Engineer: A phenylalanine on a helix of the target, Ras-related C3 botulinum toxin substrate 1 (Rac1), sits among several side chains of this nanobody.

The target is: MLPWPTVKIVIVGDGAVGKTSLVMTYTEDTFPGEYIPYCVEKVTKNGMVDGKPFSLELWDTPAQDGYDYFRPHCYTQTDLFFICFSIATPISLESVTKKWYPEVSQHSPNTPIFLVGTKLDLRNDEKVLELLKSRDLSPVTTAQALETKDAIGACRYIECSSLTRENLQNLFDEVLRVVLVATKRKNKKCLIM

The starting nanobody is: QVQLVETGGGLVQPGGSLRLSCTASGFTSSDSDMHWVRQAPGKGLEWLSGITGKDGRTFYADSVKGRFTISRDNAKNTLYLQMNSLQPDDTAVYFCAKVDFYPDEPPKPYWGQGTQVTVSS

The two are predicted to dock like this:
Amino acid sequence: MLPWPTVKIVIVGDGAVGKTSLVMTYTEDTFPGEYIPYCVEKVTKNGMVDGKPFSLELWDTPAQDGYDYFRPHCYTQTDLFFICFSIATPISLESVTKKWYPEVSQHSPNTPIFLVGTKLDLRNDEKVLELLKSRDLSPVTTAQALETKDAIGACRYIECSSLTRENLQNLFDEVLRVVLVATKRKNKKCLIM
Amino acid sequence: QVQLVETGGGLVQPGGSLRLSCTASGFTSSDSDMHWVRQAPGKGLEWLSGITGKDGRTFYADSVKGRFTISRDNAKNTLYLQMNSLQPDDTAVYFCAKVDFYPDEPPKPYWGQGTQVTVSS
């Protein structure tokens, strides 16, 4: 009788990068979450890996600076972080290195990180390209994101779109692959050589 | 038993002011982080402000910064929210909350019953 393992995912990133849309699209959902002040609602989705049940807890967090003192209280016992930026918003990638990685690594230094590029559908959108070009900017490239992935030591970089669902299922399948490996190591004697 | 009782809600004109109170019992309010949260009709919960336990630092959501002030009277075990420059979209049920933080446990919120604030001309 093994208990259902719960995988806690905390999702951080600038406002308007689409963190909430990511959660709601993946969970297909209307599940009322448990509300915790200064932490946005957590949403739980149950699943199966190799015939064994798992619970995914998705914690969407608020981005505003007023939450900076309290937000890290939500990081306790986190299994994995998503650090999100918008492909259509180059400044949100800068925030990954300037704000989100420092905060996450300070409070949870050994927890795996996925770098997540949201709004992939907008990379080739003509209106977005014109708007960015007028400000001497362009959408975030995969190469730029991979540099950031390496700089923050993230174990994965995944680009996705909540609108089209491109790579959305793959993002969460990669979570299970990473967590499943860590679970197997917890079930074995750890030898430090 | 932890109990939180909000009072001070009511009907107010746009541009007006109102002060909410939250009387705590079953714990010492200065030992906990305390918060104000609201729920507008047909919307989700929105965190407004928090005050830390013993050192009394205050924090605000952008939507209310400059208009609302959180404070606490430790002798009365009471939390306050002074609300100025109220507008119709501030209409909501306002809740007081206590959140316990322990390093090895998830945060645990305790809620009051809420008090209705209605801003209408």
């Amino acid at each position: 009788m093994l208990p259902w393992p719960t995988v806690k995912i905390v999702i951080v990133g600038d406002g308007a990068v689409g963190k909430t849309s990511l959660v709601m699209t993946y969970t297909e959902d209307t599940f009322p979450g448990e509300y915790i002040p200064y932490c946005v609602e957590k949403v739980t989705k149950n699943g199966m890996v190799d015939g064994k049940p798992f619970s995914l807890e998705l914690w969407d967090t608020p981005a505003q600076d007023g939450y900076d003192y309290f937000r890290p209280h939500c990081y306790t016992q986190t299994d994995l972080f998503f650090i999100c930026f918008s492909i259509a918003t180059p400044i949100s990638l800068e925030s990954v290195t300037k704000k989100w990685y420092p905060e996450v690594s300070q409070h949870s230094p050994n927890t795996p990180i996925f770098l997540v590029g949201t709004k992939l559908d907008l990379r080739n959108d003509e209106k977005v390209l014109e708007l960015l070009k007028s400000r001497d900017l362009s959408p975030v490239t995969t190469a730029q994101a991979l540099e950031t992935k390496d700089a923050i030591g993230a174990c994965r970089y995944i680009e996705c779109s909540s609108l089209t669902r491109e790579n959305l299922q793959n993002l969460f399948d990669e979570v299970l692959r990473v967590v499943l490996v860590a679970t197997k190591r917890k079930n074995k004697k750890c030898l430090i050589m | 038993q932890v109990q939180l009782v909000e009072t001070g809600g009511g009907l107010v004109q746009p541009g007006g002011s109102l002060r909410l109170s939250c009387t705590a019992s079953g714990f010492t309010s200065s030992d906990s982080d305390m918060h104000w949260v609201r729920q507008a009709p047909g919307k989700g919960l929105e965190w407004l402000s928090g005050i830390t336990g013993k050192d009394g630092r205050t924090f605000y959501a952008d939507s209310v910064k400059g208009r609302f002030t959180i404070s606490r009277d430790n002798a009365k075990n009471t939390l306050y929210l002074q609300m100025n420059s109220l507008q119709p979209d501030d209409t909501a049920v306002y809740f007081c909350a206590k959140v316990d933080f322990y390093p090895d446990e998830p945060p645990k919120p305790y809620w009051g019953q809420g008090t209705q604030v209605t801003v209408s001309s």

What surrounds that ring?

Analyst: Target Phe70 shares a helical patch with Tyr69 and His73, beside a loop carrying Tyr35, Ile36, Pro37 and Tyr38. Numbering is sequential along each chain, with no antibody scheme. Every structure and outcome here is a model's prediction, not a laboratory measurement.

Engineer: Binder His35, in CDR1, rests against target Pro37, Tyr38 and Phe70. What does His35Trp do?

Analyst: It comes out behind the starting design in the prediction. The model cannot place the variant reliably, so its contacts are unknown. Tryptophan may be too large for the space between loop and helix.

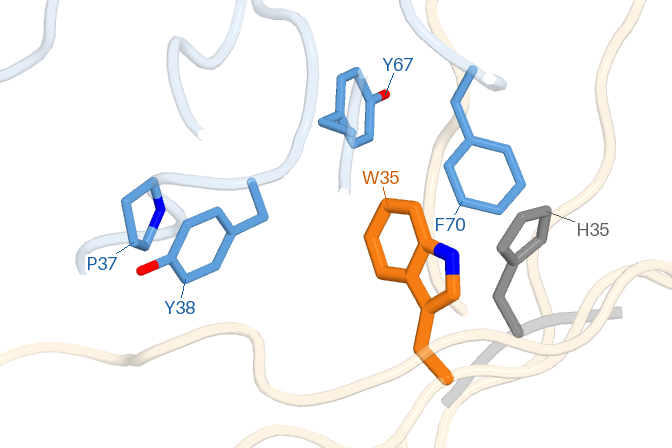
His35Trp near target Pro37, Tyr38, Tyr67 and Phe70, with the old side chain gray, the new one orange and target residues blue. Dashes in these pictures mark polar contacts in a single prediction; only those that persist from model to model count as bonds in the text.

Engineer: In CDR2, Thr52 touches target Tyr69 and Phe70. How about Thr52Asn?

Analyst: That variant falls far behind, with no dependable pose. Asparagine puts a polar amide in place of threonine's compact branch, which may suit those rings less well.

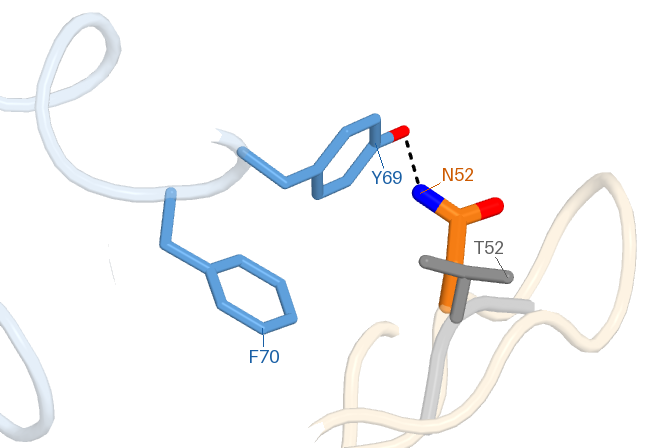
Thr52Asn beside target Tyr69 and Phe70.

Engineer: Gly50, also in CDR2, only grazes target Phe70. What happens with Gly50Trp?

Analyst: The prediction puts it far behind and leaves its placement uncertain. Glycine has no side chain, and there is probably no room here for a double ring.

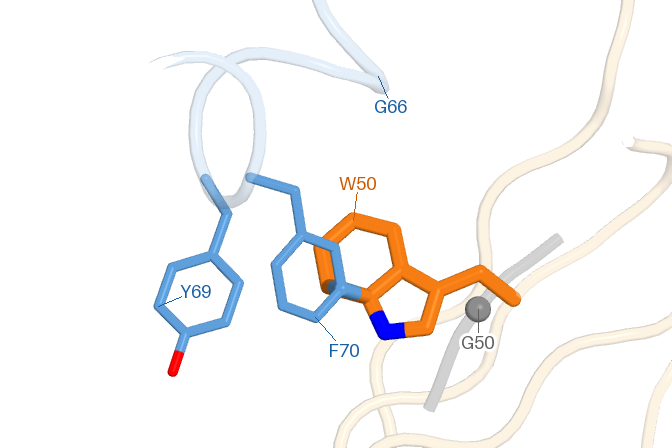
Gly50Trp near target Gly66, Tyr69 and Phe70.

Engineer: And Gly50Arg, at the same spot beside target Phe70?

Analyst: Also far behind, again without a settled pose. Arginine is flexible and charged, unlike tryptophan, so their shared bulk is the likeliest problem.

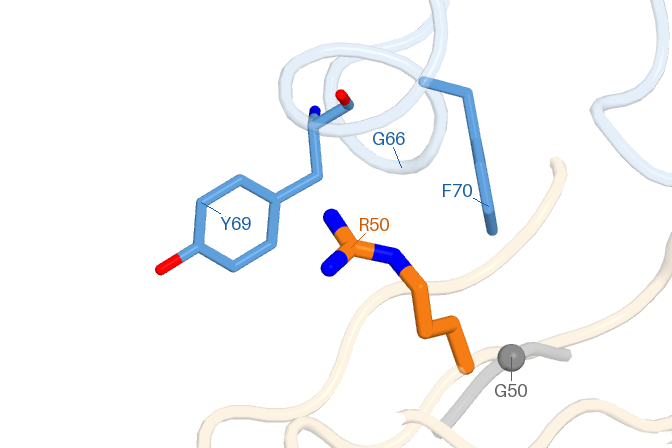
Gly50Arg near target Gly66, Tyr69 and Phe70.

Engineer: CDR2's Arg57 brushes target Tyr69. How does Arg57Lys fare?

Analyst: It comes out ahead in the prediction and becomes the baseline, the design that further mutations build on and are compared with. Lysine keeps the positive charge but makes no consistent contact with the target, so the contacts don't explain the gain.

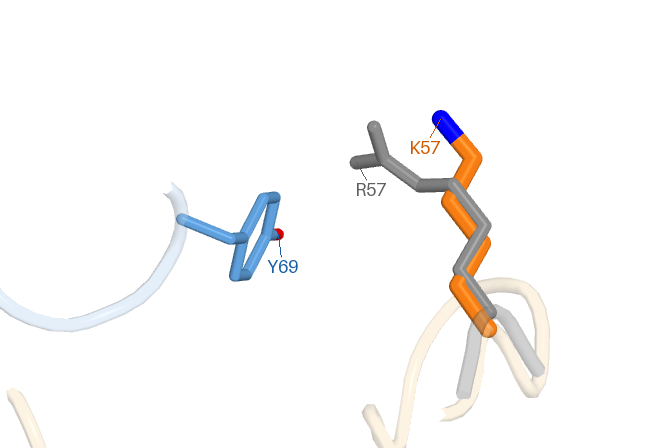
Arg57Lys near target Tyr69.

Engineer: Take Thr52Leu, Phe59Leu and Val99Leu together. Binder Thr52 and Phe59 lie against target Tyr69 and Phe70, while Val99, in CDR3, meets target Pro37 and Tyr38.

Analyst: The combination lands far behind the baseline and cannot be placed with confidence. Leucine is hydrophobic, but its shape may fit these rings poorly. This variant alone cannot assign the loss to any one mutation.

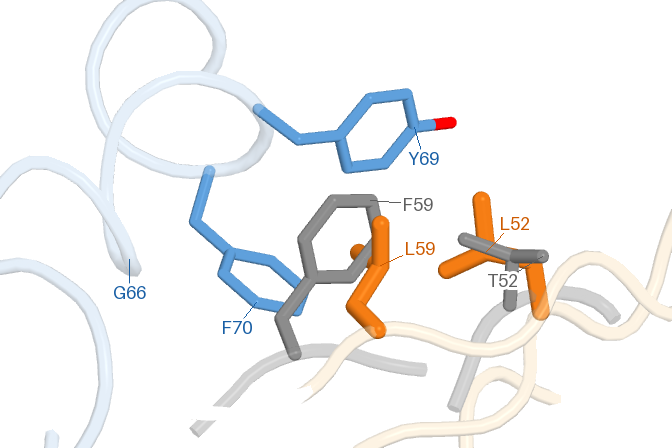
Phe59Leu and Thr52Leu near target Gly66, Tyr69 and Phe70.

Engineer: Asp33, in CDR1, sits against target Phe70. What about Asp33Ser?

Analyst: It comes out far behind in the prediction, with no trustworthy pose. Serine is shorter and uncharged, and either difference could matter.

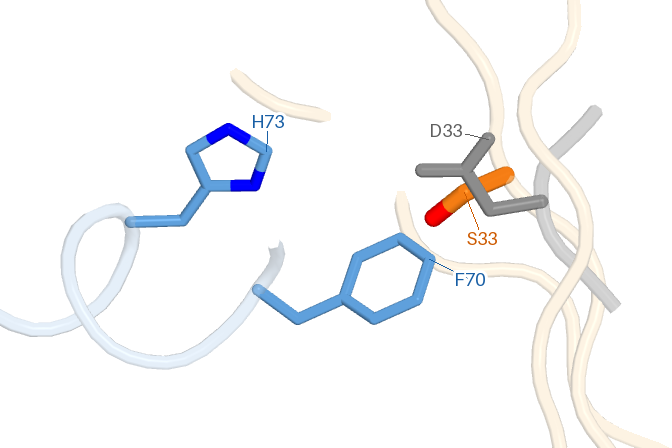
Asp33Ser near target Phe70 and His73.

Engineer: What if that aspartate facing target Phe70 changes by Asp33Thr?

Analyst: This variant trails by a wide margin too, its contacts unresolved. Threonine's extra methyl group could pack against a ring, but apparently does not replace what aspartate supplies.

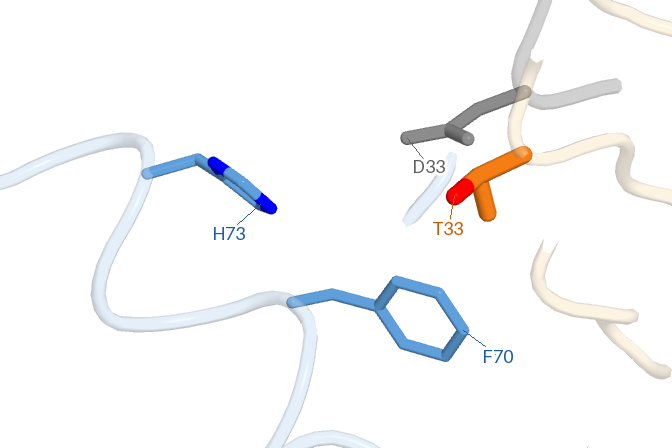
Asp33Thr near target Phe70 and His73.

Engineer: And Asp33Gln, with a longer side chain at the same contact?

Analyst: Far behind again, and its position on the target is unclear. All three replacements remove the negative charge, so the carboxylate may matter, perhaps by organizing the binder's loops. Contact with a phenylalanine alone doesn't explain the preference.

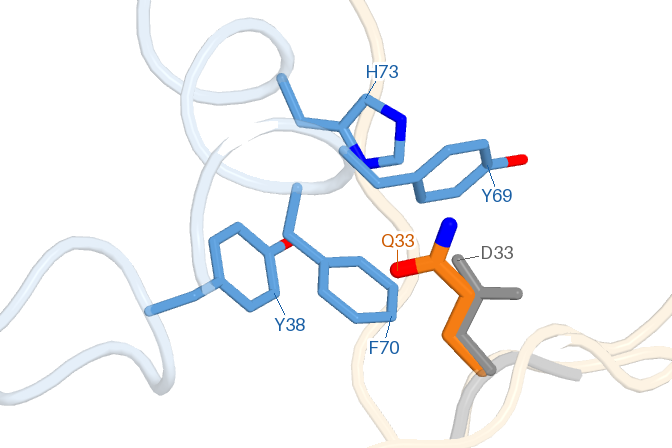
Asp33Gln, laid onto the earlier design's pose, near target Tyr38, Tyr69, Phe70 and His73.

Engineer: In the baseline, CDR3's Pro107 touches target His73 and Cys74. Where does Pro107Thr land?

Analyst: A long way behind in the prediction, with no reliable arrangement of the complex. Proline restricts the backbone, so threonine may loosen a loop shape that fits the target.

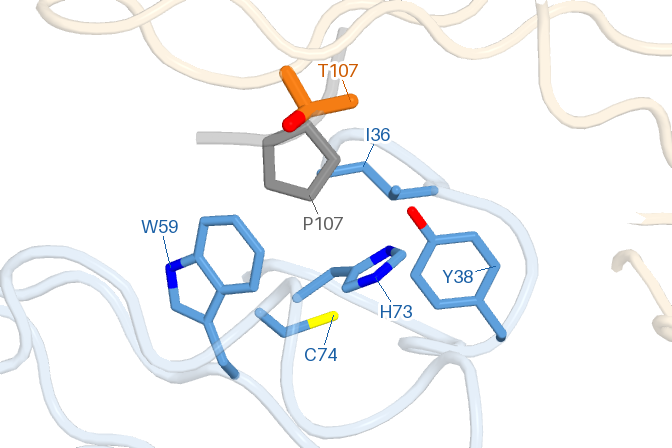
Pro107Thr, laid onto the earlier design's pose, near target Ile36, Tyr38, Trp59, His73 and Cys74.

Engineer: Further along CDR3, Pro109 leans on target Ile36. What does Pro109Lys give?

Analyst: It comes out behind. The lysine still touches Ile36 and forms a salt bridge with target Glu34, while binder Phe101 gains contact with target Tyr38. However, binder Val99 loses Tyr38, and binder Pro107 loses target His73. Disturbed packing along CDR3 probably outweighs the new charge pair.

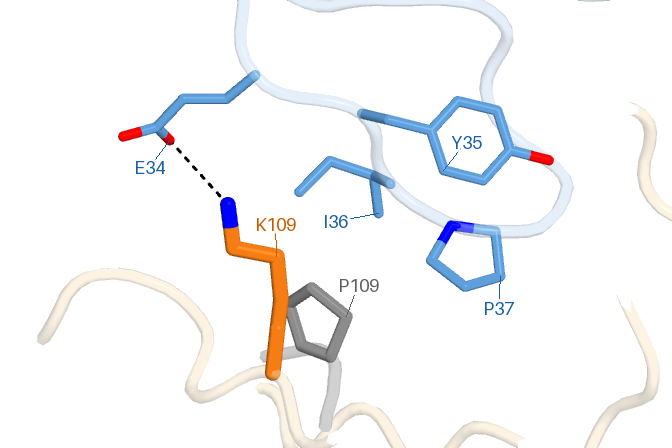
Pro109Lys near target Glu34, Tyr35, Ile36 and Pro37.

Engineer: What about Thr52Leu alone, where the binder's threonine meets target Tyr69 and Phe70?

Analyst: The prediction leaves it far behind, without a clear pose. This mutation is therefore enough for a large loss, though the other two leucines may not be harmless. Asparagine and leucine both fare badly here, suggesting a need for threonine's small, branched shape.

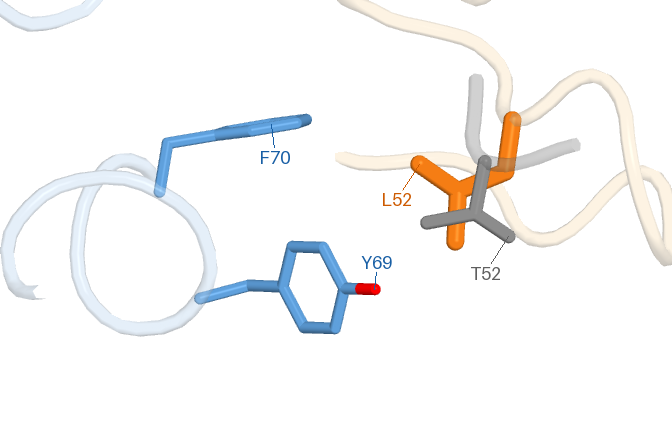
Thr52Leu beside target Tyr69 and Phe70.

Engineer: Asp104, in CDR3, has a backbone hydrogen bond with target Gln77. How does Asp104Gly compare?

Analyst: This variant comes out ahead, so the baseline now carries Gly104 along with Lys57. The hydrogen bond survives without the side chain. Glycine may let the loop turn more easily, or it may remove an unhelpful charge.

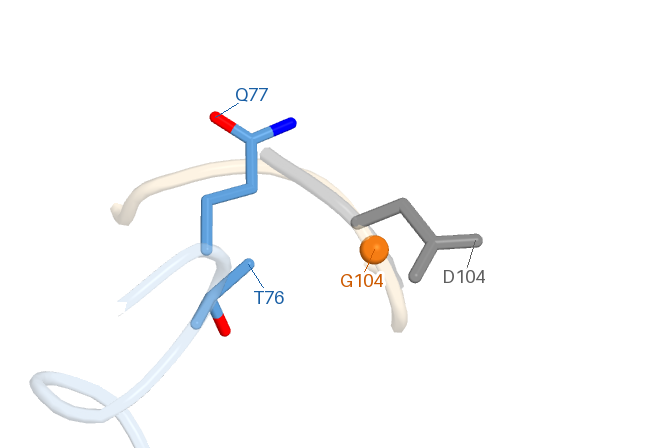
Asp104Gly near target Thr76 and Gln77.

Engineer: Now consider Ser29Phe, Lys57Arg and Pro106Leu together. Binder Ser29 and Lys57 have no lasting target contact, and Pro106, in CDR3, skims target Thr76 and Gln77.

Analyst: Together they move ahead in the prediction, and all three enter the baseline. Leu106 packs against target Trp59, the restored Arg57 lies against target Tyr69, and Phe29 makes no regular contact. Binder Pro109 picks up target Pro37, while binder His35 loses it and binder Thr52 loses target Phe70. Hydrophobic packing between leucine and tryptophan is a plausible contributor, but no mutation can be credited separately.

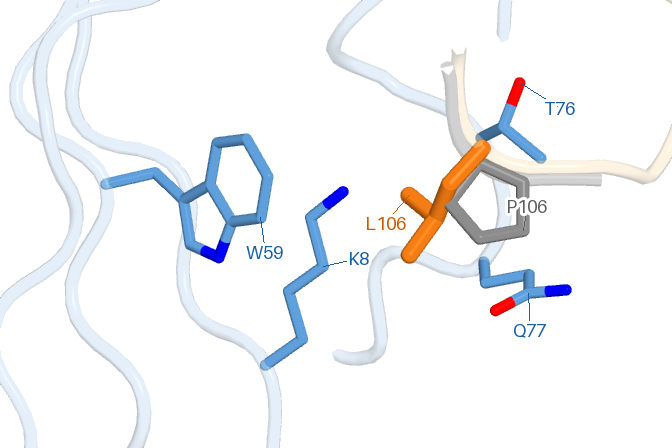
Pro106Leu near target Lys8, Trp59, Thr76 and Gln77.

Engineer: With binder Arg57 now against target Tyr69, what does Arg57Phe do?

Analyst: It drops far behind. Phenylalanine finds no stable contact, and in CDR3, Pro107 loses target His73 and Pro109 loses target Pro37. Both arginine and lysine appear in baselines, so this position may prefer a flexible, positive side chain to a rigid ring.

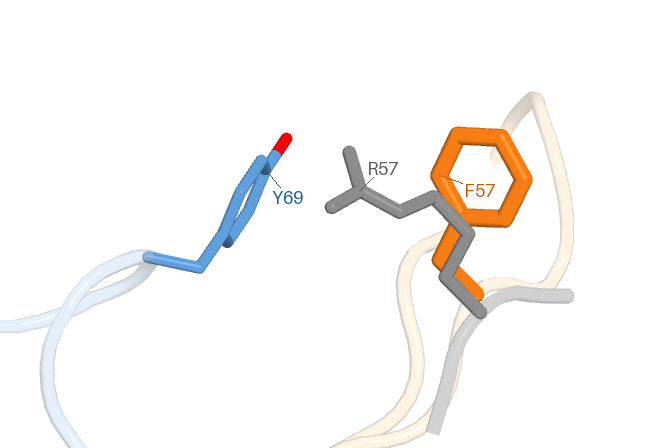
Arg57Phe near target Tyr69.

Engineer: How about Arg57Tyr, Ala97Met and Leu106Tyr combined? Binder Arg57 touches target Tyr69, Ala97 just reaches target Pro37, and Leu106 meets target Trp59.

Analyst: That set comes out far behind in the prediction. Met97 packs against Pro37, Tyr106 reaches target Ile36 as well as Trp59, and binder His35 gains a hydrogen bond to target Tyr38. But Tyr57 holds no contact, binder Val37 loses target Tyr35, and the backbone hydrogen bonds from binder Trp47 to target Tyr35 and binder Gly104 to target Gln77 disappear. The added bulk may shift the whole nanobody, though each mutation's share is unknown.

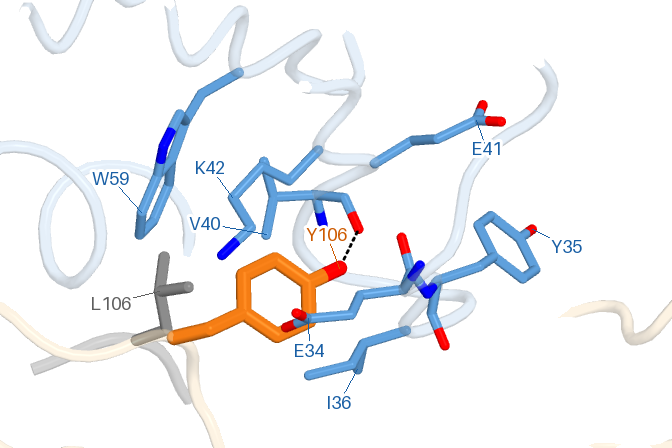
Leu106Tyr, with the old binder laid onto the new pose, near target residues including Tyr35, Ile36 and Trp59.

Engineer: Binder Asp33 still touches target Phe70. What does Asp33Ser do on this baseline?

Analyst: It ends up far behind here as well. This time serine is modelled against Phe70, so keeping that contact is evidently not enough. That fits a role for the carboxylate without establishing one.

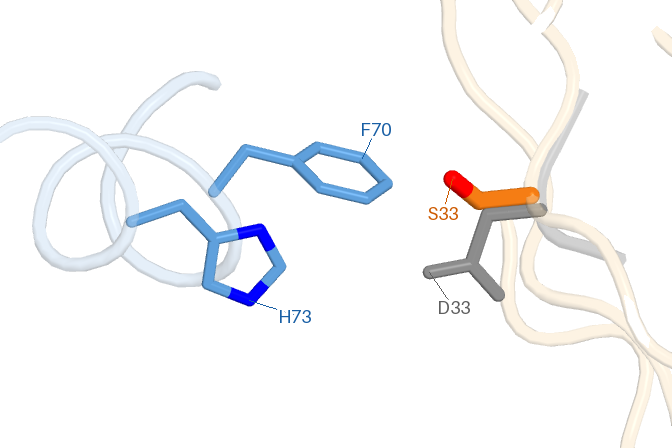
Asp33Ser beside target Phe70 and His73.

Engineer: And Leu106Tyr alone, where the binder's leucine rests on target Trp59?

Analyst: It comes out about level in the prediction, and the baseline keeps leucine. Tyrosine retains Trp59 and also touches target Lys8, so either side chain seems able to cover this surface. The combined variant's loss therefore more likely involves Arg57Tyr, Ala97Met or an interplay among the mutations.

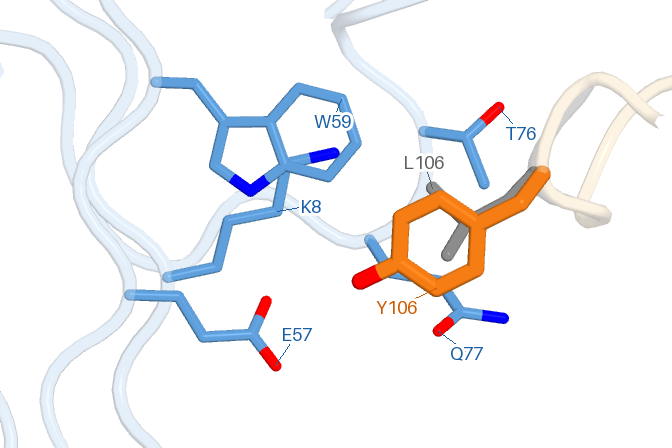
Leu106Tyr near target Lys8, Glu57, Trp59, Thr76 and Gln77.

Engineer: Which design ranks highest overall?

Analyst: The one carrying Ser29Phe, Asp104Gly and Pro106Leu, with arginine back at position 57. It comes out far ahead of the start in the prediction, and its interface is modelled with moderate confidence.

Its sequence is: QVQLVETGGGLVQPGGSLRLSCTASGFTFSDSDMHWVRQAPGKGLEWLSGITGKDGRTFYADSVKGRFTISRDNAKNTLYLQMNSLQPDDTAVYFCAKVDFYPGELPKPYWGQGTQVTVSS

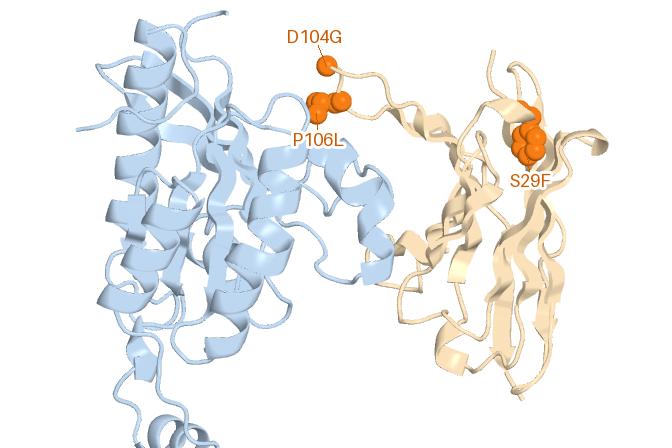
The whole final complex, with the target pale blue, the binder pale orange and side chains that differ from the start as orange spheres.

Engineer: So what does this target want from a binder?

Analyst: The predictions favor close, largely hydrophobic packing over its loop and helix. Framework Val37, Leu45, Trp47 and Trp111 cover the area around target Tyr35 and Pro37, with Trp47 extending to the helix, though no variant tests them. Binder Phe59 and Val99 add to that packing.

Around target Tyr69 and Phe70, the favored binder residues are an acidic Asp33, a modest ring at His35, a tiny Gly50 and a compact Thr52, with arginine or lysine at 57. In CDR3, the predictions favor glycine at 104, which keeps the backbone bond to target Gln77, prolines at 107 and 109, and leucine or tyrosine at 106 against target Trp59.

They disfavor extra bulk at binder positions 35, 50 and 52, a neutral replacement at 33, an aromatic ring at 57, and new contacts that come at the cost of existing packing or backbone hydrogen bonds.